Comparing nanobody variants against a DUF4387 domain-containing protein

Target, a DUF4387 domain-containing protein: MSKLVELASTIRSKNAGVDHITFDILFSDPAAYEQVKASHVLTPERVAGLYHVAPERVVRFVTFDPARAIKFTIRRDQPSGSPGEGDVMGSQQYAPLLDLEVSG

Starting nanobody: EVQLVESGGGLVQPGGSLRLSCAASGFTFSKSLMSWVRQAPGKGLEWIGRILLGDYTQYNPSLKSLVTISRDNSKNTLYLQMNSLRAEDTATYYCAKAKDGEITRNGLSNLEYWGQGTTVTVSS

Here is the predicted structure of the unmutated complex.
Amino acid sequence: MSKLVELASTIRSKNAGVDHITFDILFSDPAAYEQVKASHVLTPERVAGLYHVAPERVVRFVTFDPARAIKFTIRRDQPSGSPGEGDVMGSQQYAPLLDLEVSG
Amino acid sequence: EVQLVESGGGLVQPGGSLRLSCAASGFTFSKSLMSWVRQAPGKGLEWIGRILLGDYTQYNPSLKSLVTISRDNSKNTLYLQMNSLRAEDTATYYCAKAKDGEITRNGLSNLEYWGQGTTVTVSS
């Protein structure tokens, strides 16, 4: 078992518009990319559970083989940058992904 | 402007303990990925570990039993506790801030702001 952060080369999160957060998980190692895909550790349903959102709020979930990337977007309940909100950039929204256990 | 200032270095006997501090300013400290890195005289950089949101920590496996990283968000201060120090722990110790919005498997590859370092000498 390996953690996602040990297999991915880069994990990013970024606000997209007022209510979306986009995630990119990039792999430099083809074997690690295939391992993560085969494990099903990242699916719309698993991501929805991880982020405590309804499944339909996980959108644009794609695996993009030419770049060895897994990408998805979450639509949040509250806009980023709302009054009193501190995380305008969404700069650590990737944190729940880091310790996902990947079989193989 | 991002500023990182390490302190707490000095001379320590083998077997001793030392806590290093890193005073941070110019960014949202509590929401930033912070790392400790060291460089022994004449050697390359060695990643020690990092601390993330919720004070989750990750360590270089070879150093895991010797170090503890923590932070005090009310003081914007990052800490490195080192125990059972040996001569090979003699190095300049750096506090560093990662690029916002990403984390990399190589703990050195996304560090964009560095402090000046504080020197620890362990007498053999």

The target site comprises a strand from S9 to S13, helix residues V5, E6, A95 and L98, and loop residues A8, G90, S91, Q92, Y94 and D99. Numbering runs sequentially along each chain, with no antibody scheme. All structures and binding outcomes here are computed predictions, not measurements. Each candidate makes one change to the running best, initially the starting nanobody.

Binder I103, in CDR3, shares a backbone hydrogen bond with target I11 and rests against I11, Y94 and L98. If built, would I103V beat the running best?

Result: Probably not; it is predicted to fall short. No reliable binding geometry emerges, so contacts cannot explain the drop.

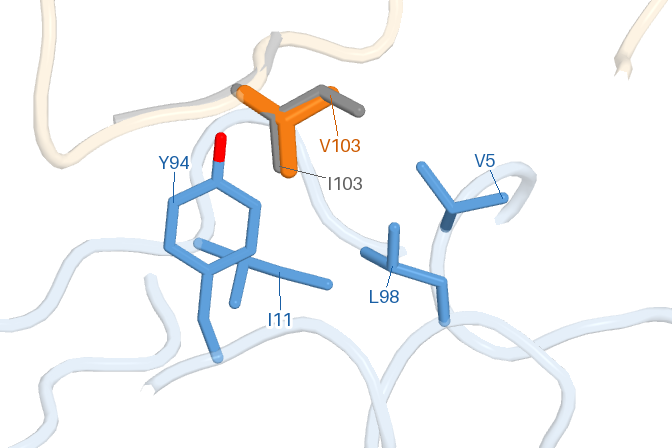
I103V, with the old side chain gray, the new one orange, and target V5, I11, Y94 and L98 blue. Dashes in these pictures mark polar contacts in a single prediction; only those that persist from model to model count as bonds in the text.

Binder T104, in CDR3, lies against target T10. Suppose T104I is present: does the nanobody become a poorer binder?

Result: Yes, a far poorer one in the prediction. Its placement is uncertain, though the larger, nonpolar isoleucine may fit badly beside the strand.

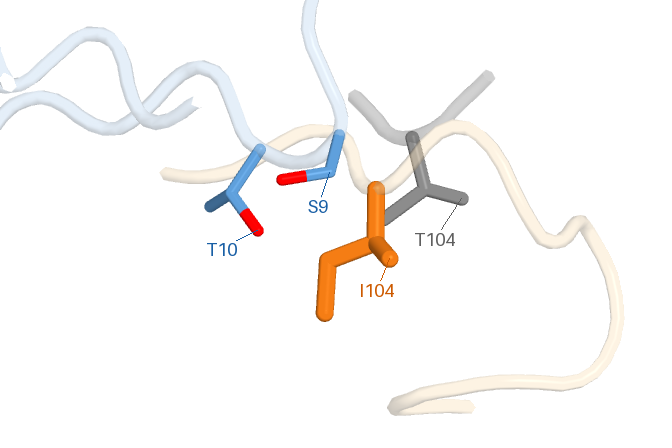
T104I beside target S9 and T10.

Binder L53, in CDR2, touches target Q92 and hydrogen-bonds to it through the backbone. Is L53N harmful or helpful to the complex?

Result: Helpful, as modelled, and N53 is carried forward. It keeps the hydrogen bond while binder L52 takes over the packing against Q92. Binder Y56 gains contact with target L98, and binder E102 loses its backbone bond to target Y94. A polar residue here may let CDR2 settle more comfortably.

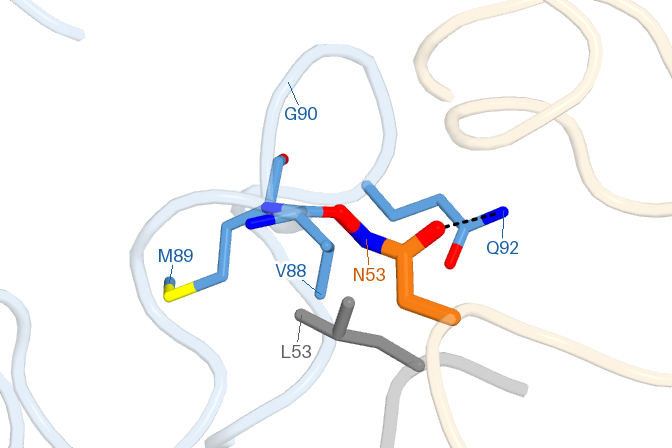
L53N near target V88, M89, G90 and Q92.

Binder E102, in CDR3, lies against target T10 and R12 and forms a salt bridge with R12. Would an E102I variant outdo the running best?

Result: Probably not; weaker binding is expected. Isoleucine keeps the T10 contact and restores the backbone bond to target Y94, while binder L52 and I103 gain packing. It loses R12, however, which suggests the charge pair outweighs those gains.

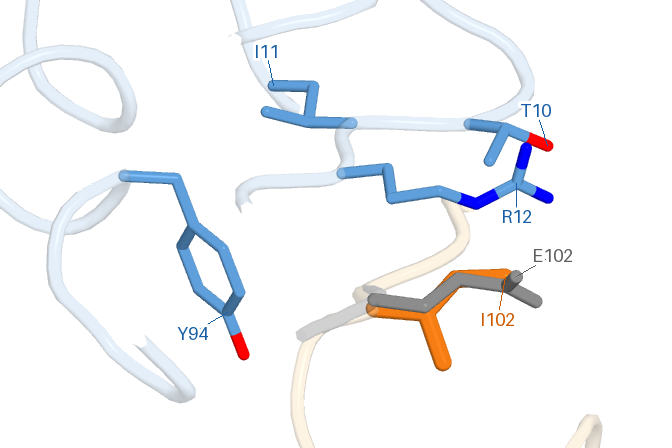
E102I with target T10, I11, R12 and Y94.

Binder G101, in CDR3, hydrogen-bonds backbone to backbone with target S13 and S91. With G101Y in place, is binding poorer?

Result: Yes, predicted binding is much poorer. The S13 bond survives, but the S91 bond goes and binder T104 leaves target T10. The close backbone approach probably leaves little room for a ring.

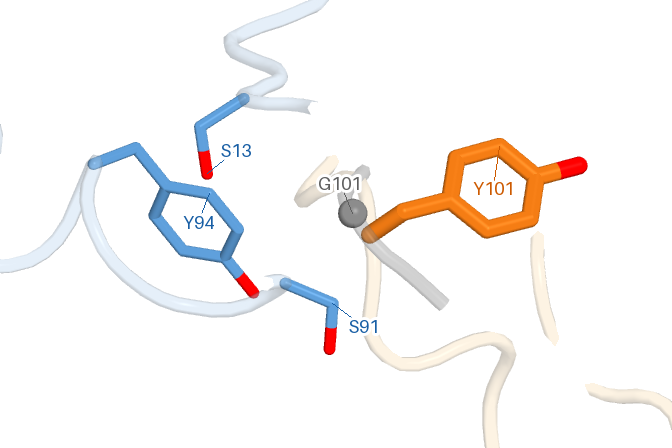
G101Y near target S13, S91 and Y94.

Binder E102 still touches target T10 and pairs with R12. Does E102D, which keeps the charge, harm or help the complex?

Result: It does severe harm in the prediction, and no dependable pose emerges. Aspartate is one carbon shorter, so reach may matter as well as charge.

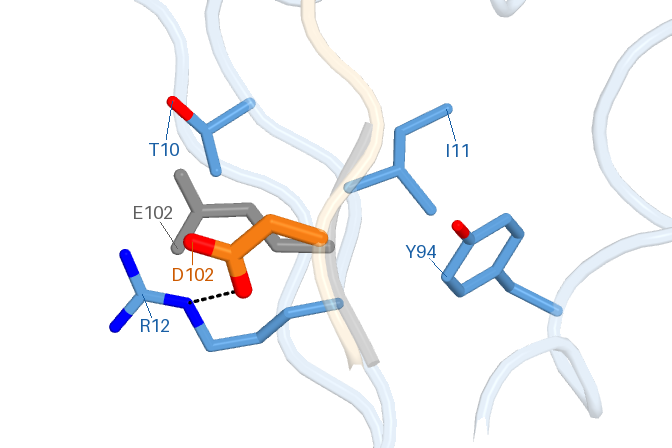
E102D with target T10, I11, R12 and Y94.

Binder R50, in CDR2, only grazes target V5. Assuming R50Q is built, does it beat the running best?

Result: Probably not; it is predicted to fall far short. The nanobody cannot be placed with confidence, and arginine's faint contact does not explain so large a loss.

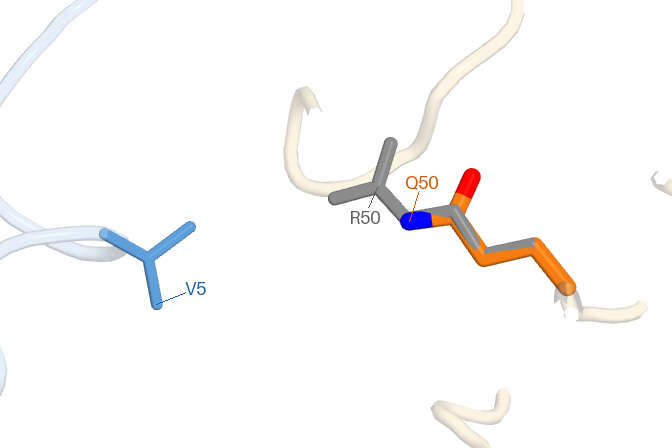
R50Q laid onto the earlier design's pose, near target V5.

Binder I103 now touches target Y94 and L98 and bonds to the backbone of I11. Suppose I103P is made: does binding suffer?

Result: Yes, heavily, by prediction. There is no trustworthy pose to inspect, but proline lacks an amide hydrogen and constrains the backbone, which could disrupt pairing with the target strand.

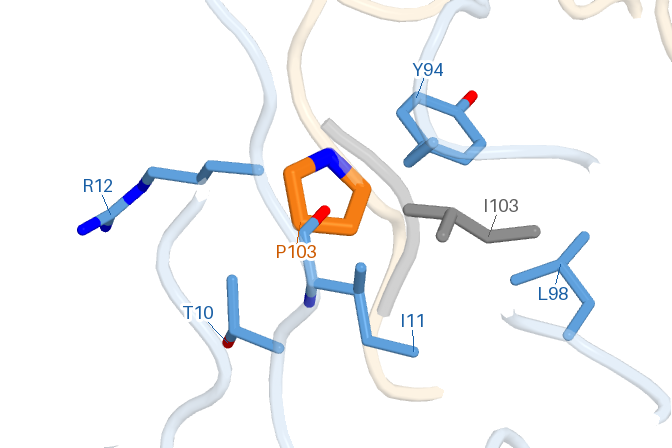
I103P laid onto the earlier design's pose, with target T10, I11, R12, Y94 and L98.

Binder I103 retains those same contacts. Is I103V harmful or helpful now that N53 is present?

Result: Very harmful, as computed. Valine keeps the backbone bond and touches target V5, I11 and Y94, but misses L98. Binder Y56 also loses L98, and binder T104 loses target T10. The shorter side chain seems to underfill this hydrophobic patch.

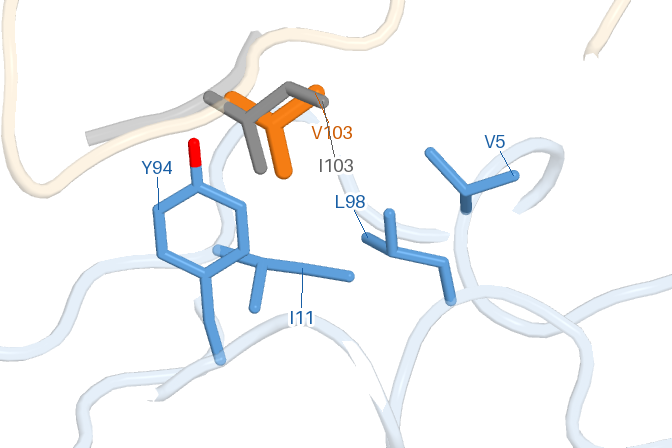
I103V among target V5, I11, Y94 and L98.

Binder K31, in CDR1, hydrogen-bonds through its backbone to target Q92. Would a K31D variant bind better than the running best?

Result: Most likely, yes; the prediction improves, and D31 joins N53. Its backbone now bonds to target S91 as well as Q92. The shorter, acidic residue may help CDR1 sit against this loop, although no new salt bridge appears.

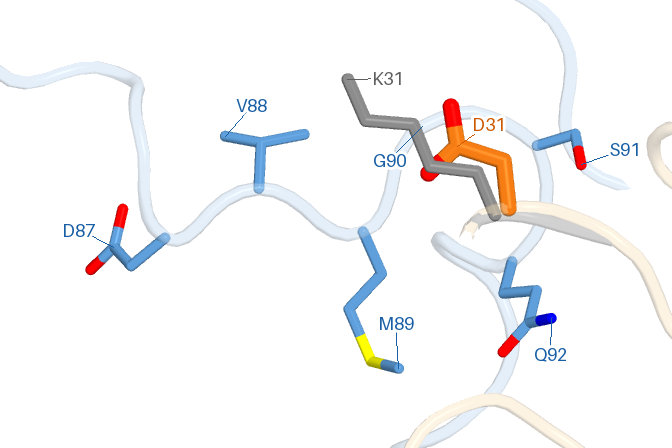
K31D beside the target stretch from D87 to Q92.

Binder T104 rests on target T10 in the new running best. Suppose T104A is present: is this a poorer binder?

Result: Yes, it is modelled as poorer. Alanine only brushes target S9 and T10. Since isoleucine also fares badly, threonine's modest size and polarity may both suit this spot.

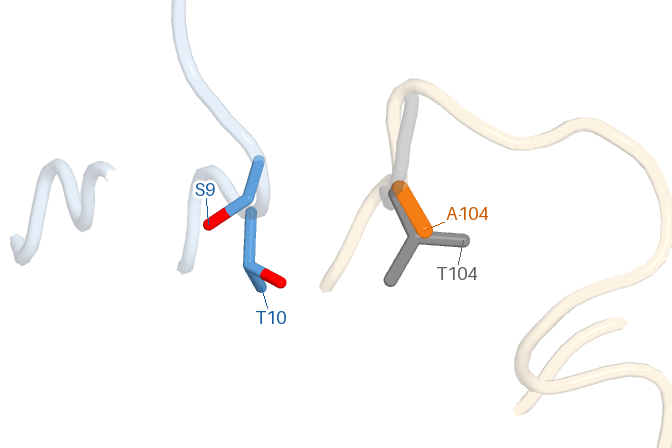
T104A beside target S9 and T10.

Binder I103 contacts target I11, Y94 and L98, with its backbone bonded to I11. Does I103V hurt or help with both D31 and N53 present?

Result: It hurts the predicted complex greatly. Valine holds the backbone bond and the I11 and Y94 contacts but again misses L98, supporting the idea that isoleucine's extra carbon supplies useful reach.

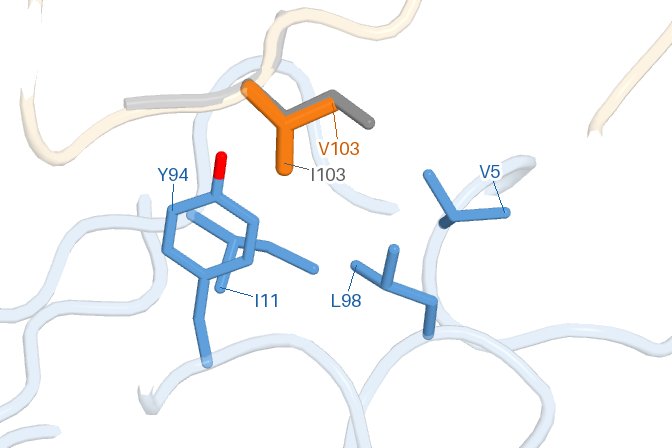
I103V with target V5, I11, Y94 and L98.

Binder R105, in CDR3, lies along target E6 and S9, pairs backbones with S9, and hydrogen-bonds to S28 and the L7 backbone. If built, would R105S surpass the running best?

Result: Probably not; it is expected to trail far behind. Of those contacts, only the S9 backbone bond remains, although binder N53 gains packing against target Q92. Serine is probably too short to cover the surface that arginine spans.

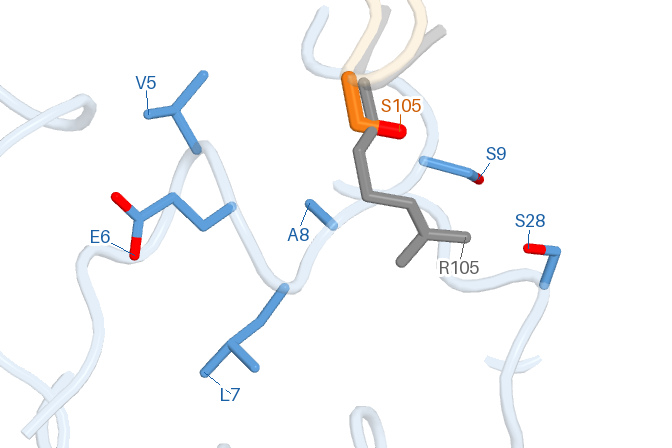
R105S near target V5 through S9, and S28.

Binder I103 still bonds to target I11 and nestles against I11, Y94 and L98. Given I103L, does the nanobody bind less well?

Result: Yes, according to the prediction. Leucine keeps the backbone bond, Y94 and L98 but stops packing against I11. Binder L52 and R105 gain contacts, while binder G101 loses target S91 and binder T104 loses target T10. With size unchanged, the branching of the side chain appears to matter.

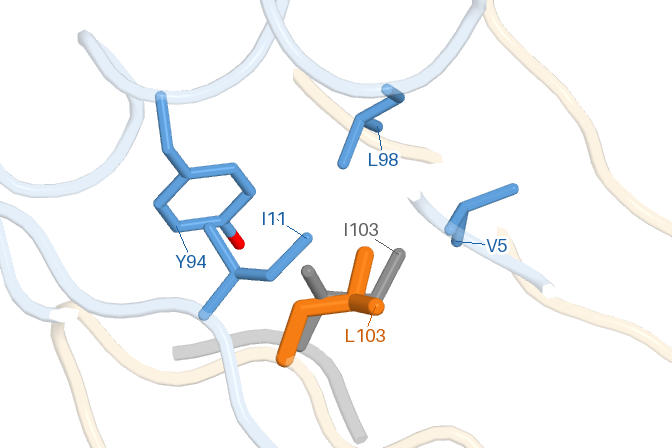
I103L among target V5, I11, Y94 and L98.

Binder Y56, in CDR2, touches target L98 and D99 and hydrogen-bonds to D99. Is Y56W harmful or helpful to the complex?

Result: Very helpful in the prediction, and W56 is carried forward. Tryptophan spans target V5 and L98 while still bonding to D99. Binder D100 and G101 gain hydrogen bonds to target Q92 as binder S32 and N53 lose theirs, and binder D31 trades its bond to target S91 for contact with G90. The larger ring plausibly covers more hydrophobic surface while retaining a hydrogen-bond donor.

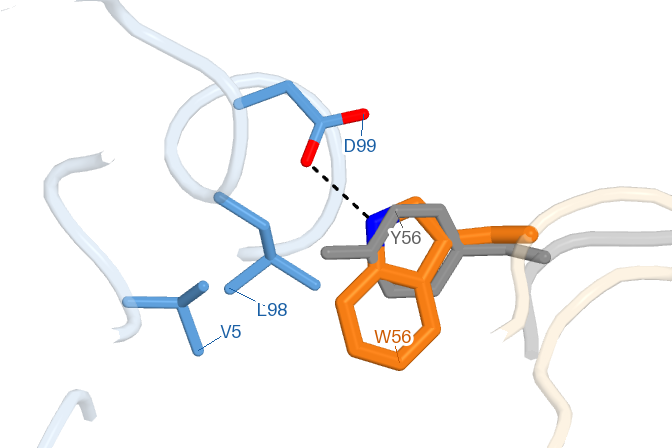
Y56W with target V5, L98 and D99.

Binder W56 now covers target V5 and L98 and bonds to D99. Would W56F, once built, beat the running best?

Result: Probably not; its computed binding is far weaker. Phenylalanine touches only L98, and binder D100 and G101 lose their bonds to target Q92. It lacks both tryptophan's breadth and its donor, so an aromatic ring alone seems insufficient.

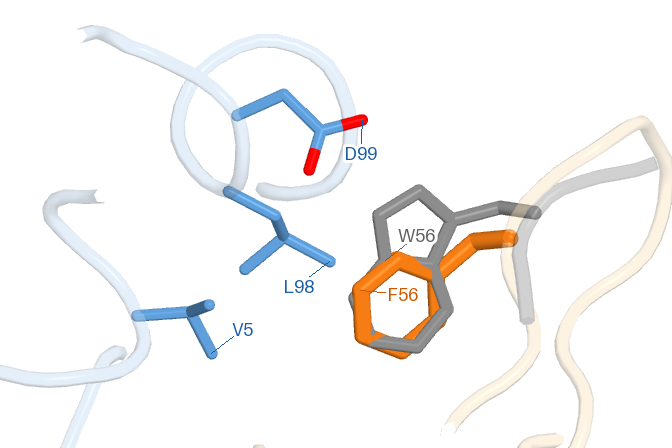
W56F with target V5, L98 and D99.

Binder R50 still makes only glancing contact with target V5. Suppose R50I is present: is the binder poorer for it?

Result: Yes, far poorer as modelled. Isoleucine has no consistent target contact. Binder D31 loses target G90 and Q92, and binder D100 loses target S91, though binder N53 gains contact with Q92. With glutamine also faring badly, arginine may support the binding loops indirectly.

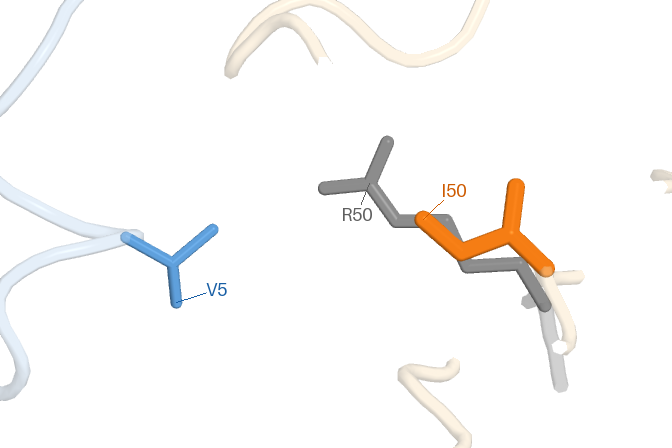
R50I near target V5.

Binder R105 now rests against target E6 and S9 and pairs backbones with S9. Does R105E harm or help the complex?

Result: It is predicted to do great harm. Glutamate keeps both S9 interactions but loses E6, possibly through repulsion between like charges. Binder D31 also leaves target G90, and binder D100 and G101 lose their bonds to target Q92.

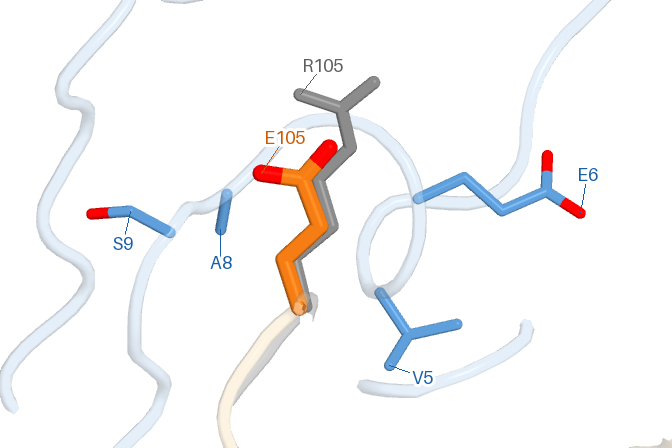
R105E near target V5, E6, A8 and S9.

The best design overall combines K31D, L53N and Y56W. It is predicted to bind far better than the start, with a confidently modelled interface.

Final nanobody: EVQLVESGGGLVQPGGSLRLSCAASGFTFSDSLMSWVRQAPGKGLEWIGRILNGDWTQYNPSLKSLVTISRDNSKNTLYLQMNSLRAEDTATYYCAKAKDGEITRNGLSNLEYWGQGTTVTVSS

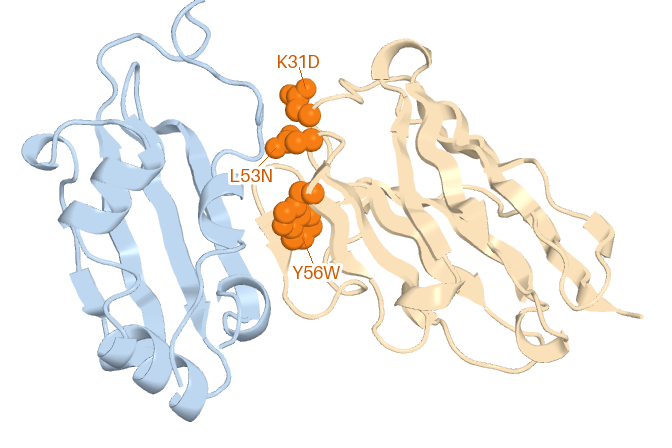
The final complex, with the target pale blue, the binder pale orange, and the changed side chains D31, N53 and W56 as orange spheres.

The predictions favor a CDR3 whose backbone pairs with target S9, I11 and S13. On the binder, they prefer glycine at 101 for a close approach, glutamate at 102 to reach target R12, threonine at 104, and a long, positive arginine at 105 beside target E6. At 103, isoleucine suits the hydrophobic patch around target Y94 and L98 better than valine or leucine.

Outside CDR3, they favor tryptophan at 56, which joins packing on target V5 and L98 with a hydrogen bond to D99. Aspartate at 31 and asparagine at 53 are preferred near the target's Q92 loop, and binder R50 is worth keeping despite its scant contact. The predictions argue against bulk at 101, a shortened or uncharged residue at 102, proline at 103, alanine or isoleucine at 104, a short or acidic residue at 105, and phenylalanine at 56.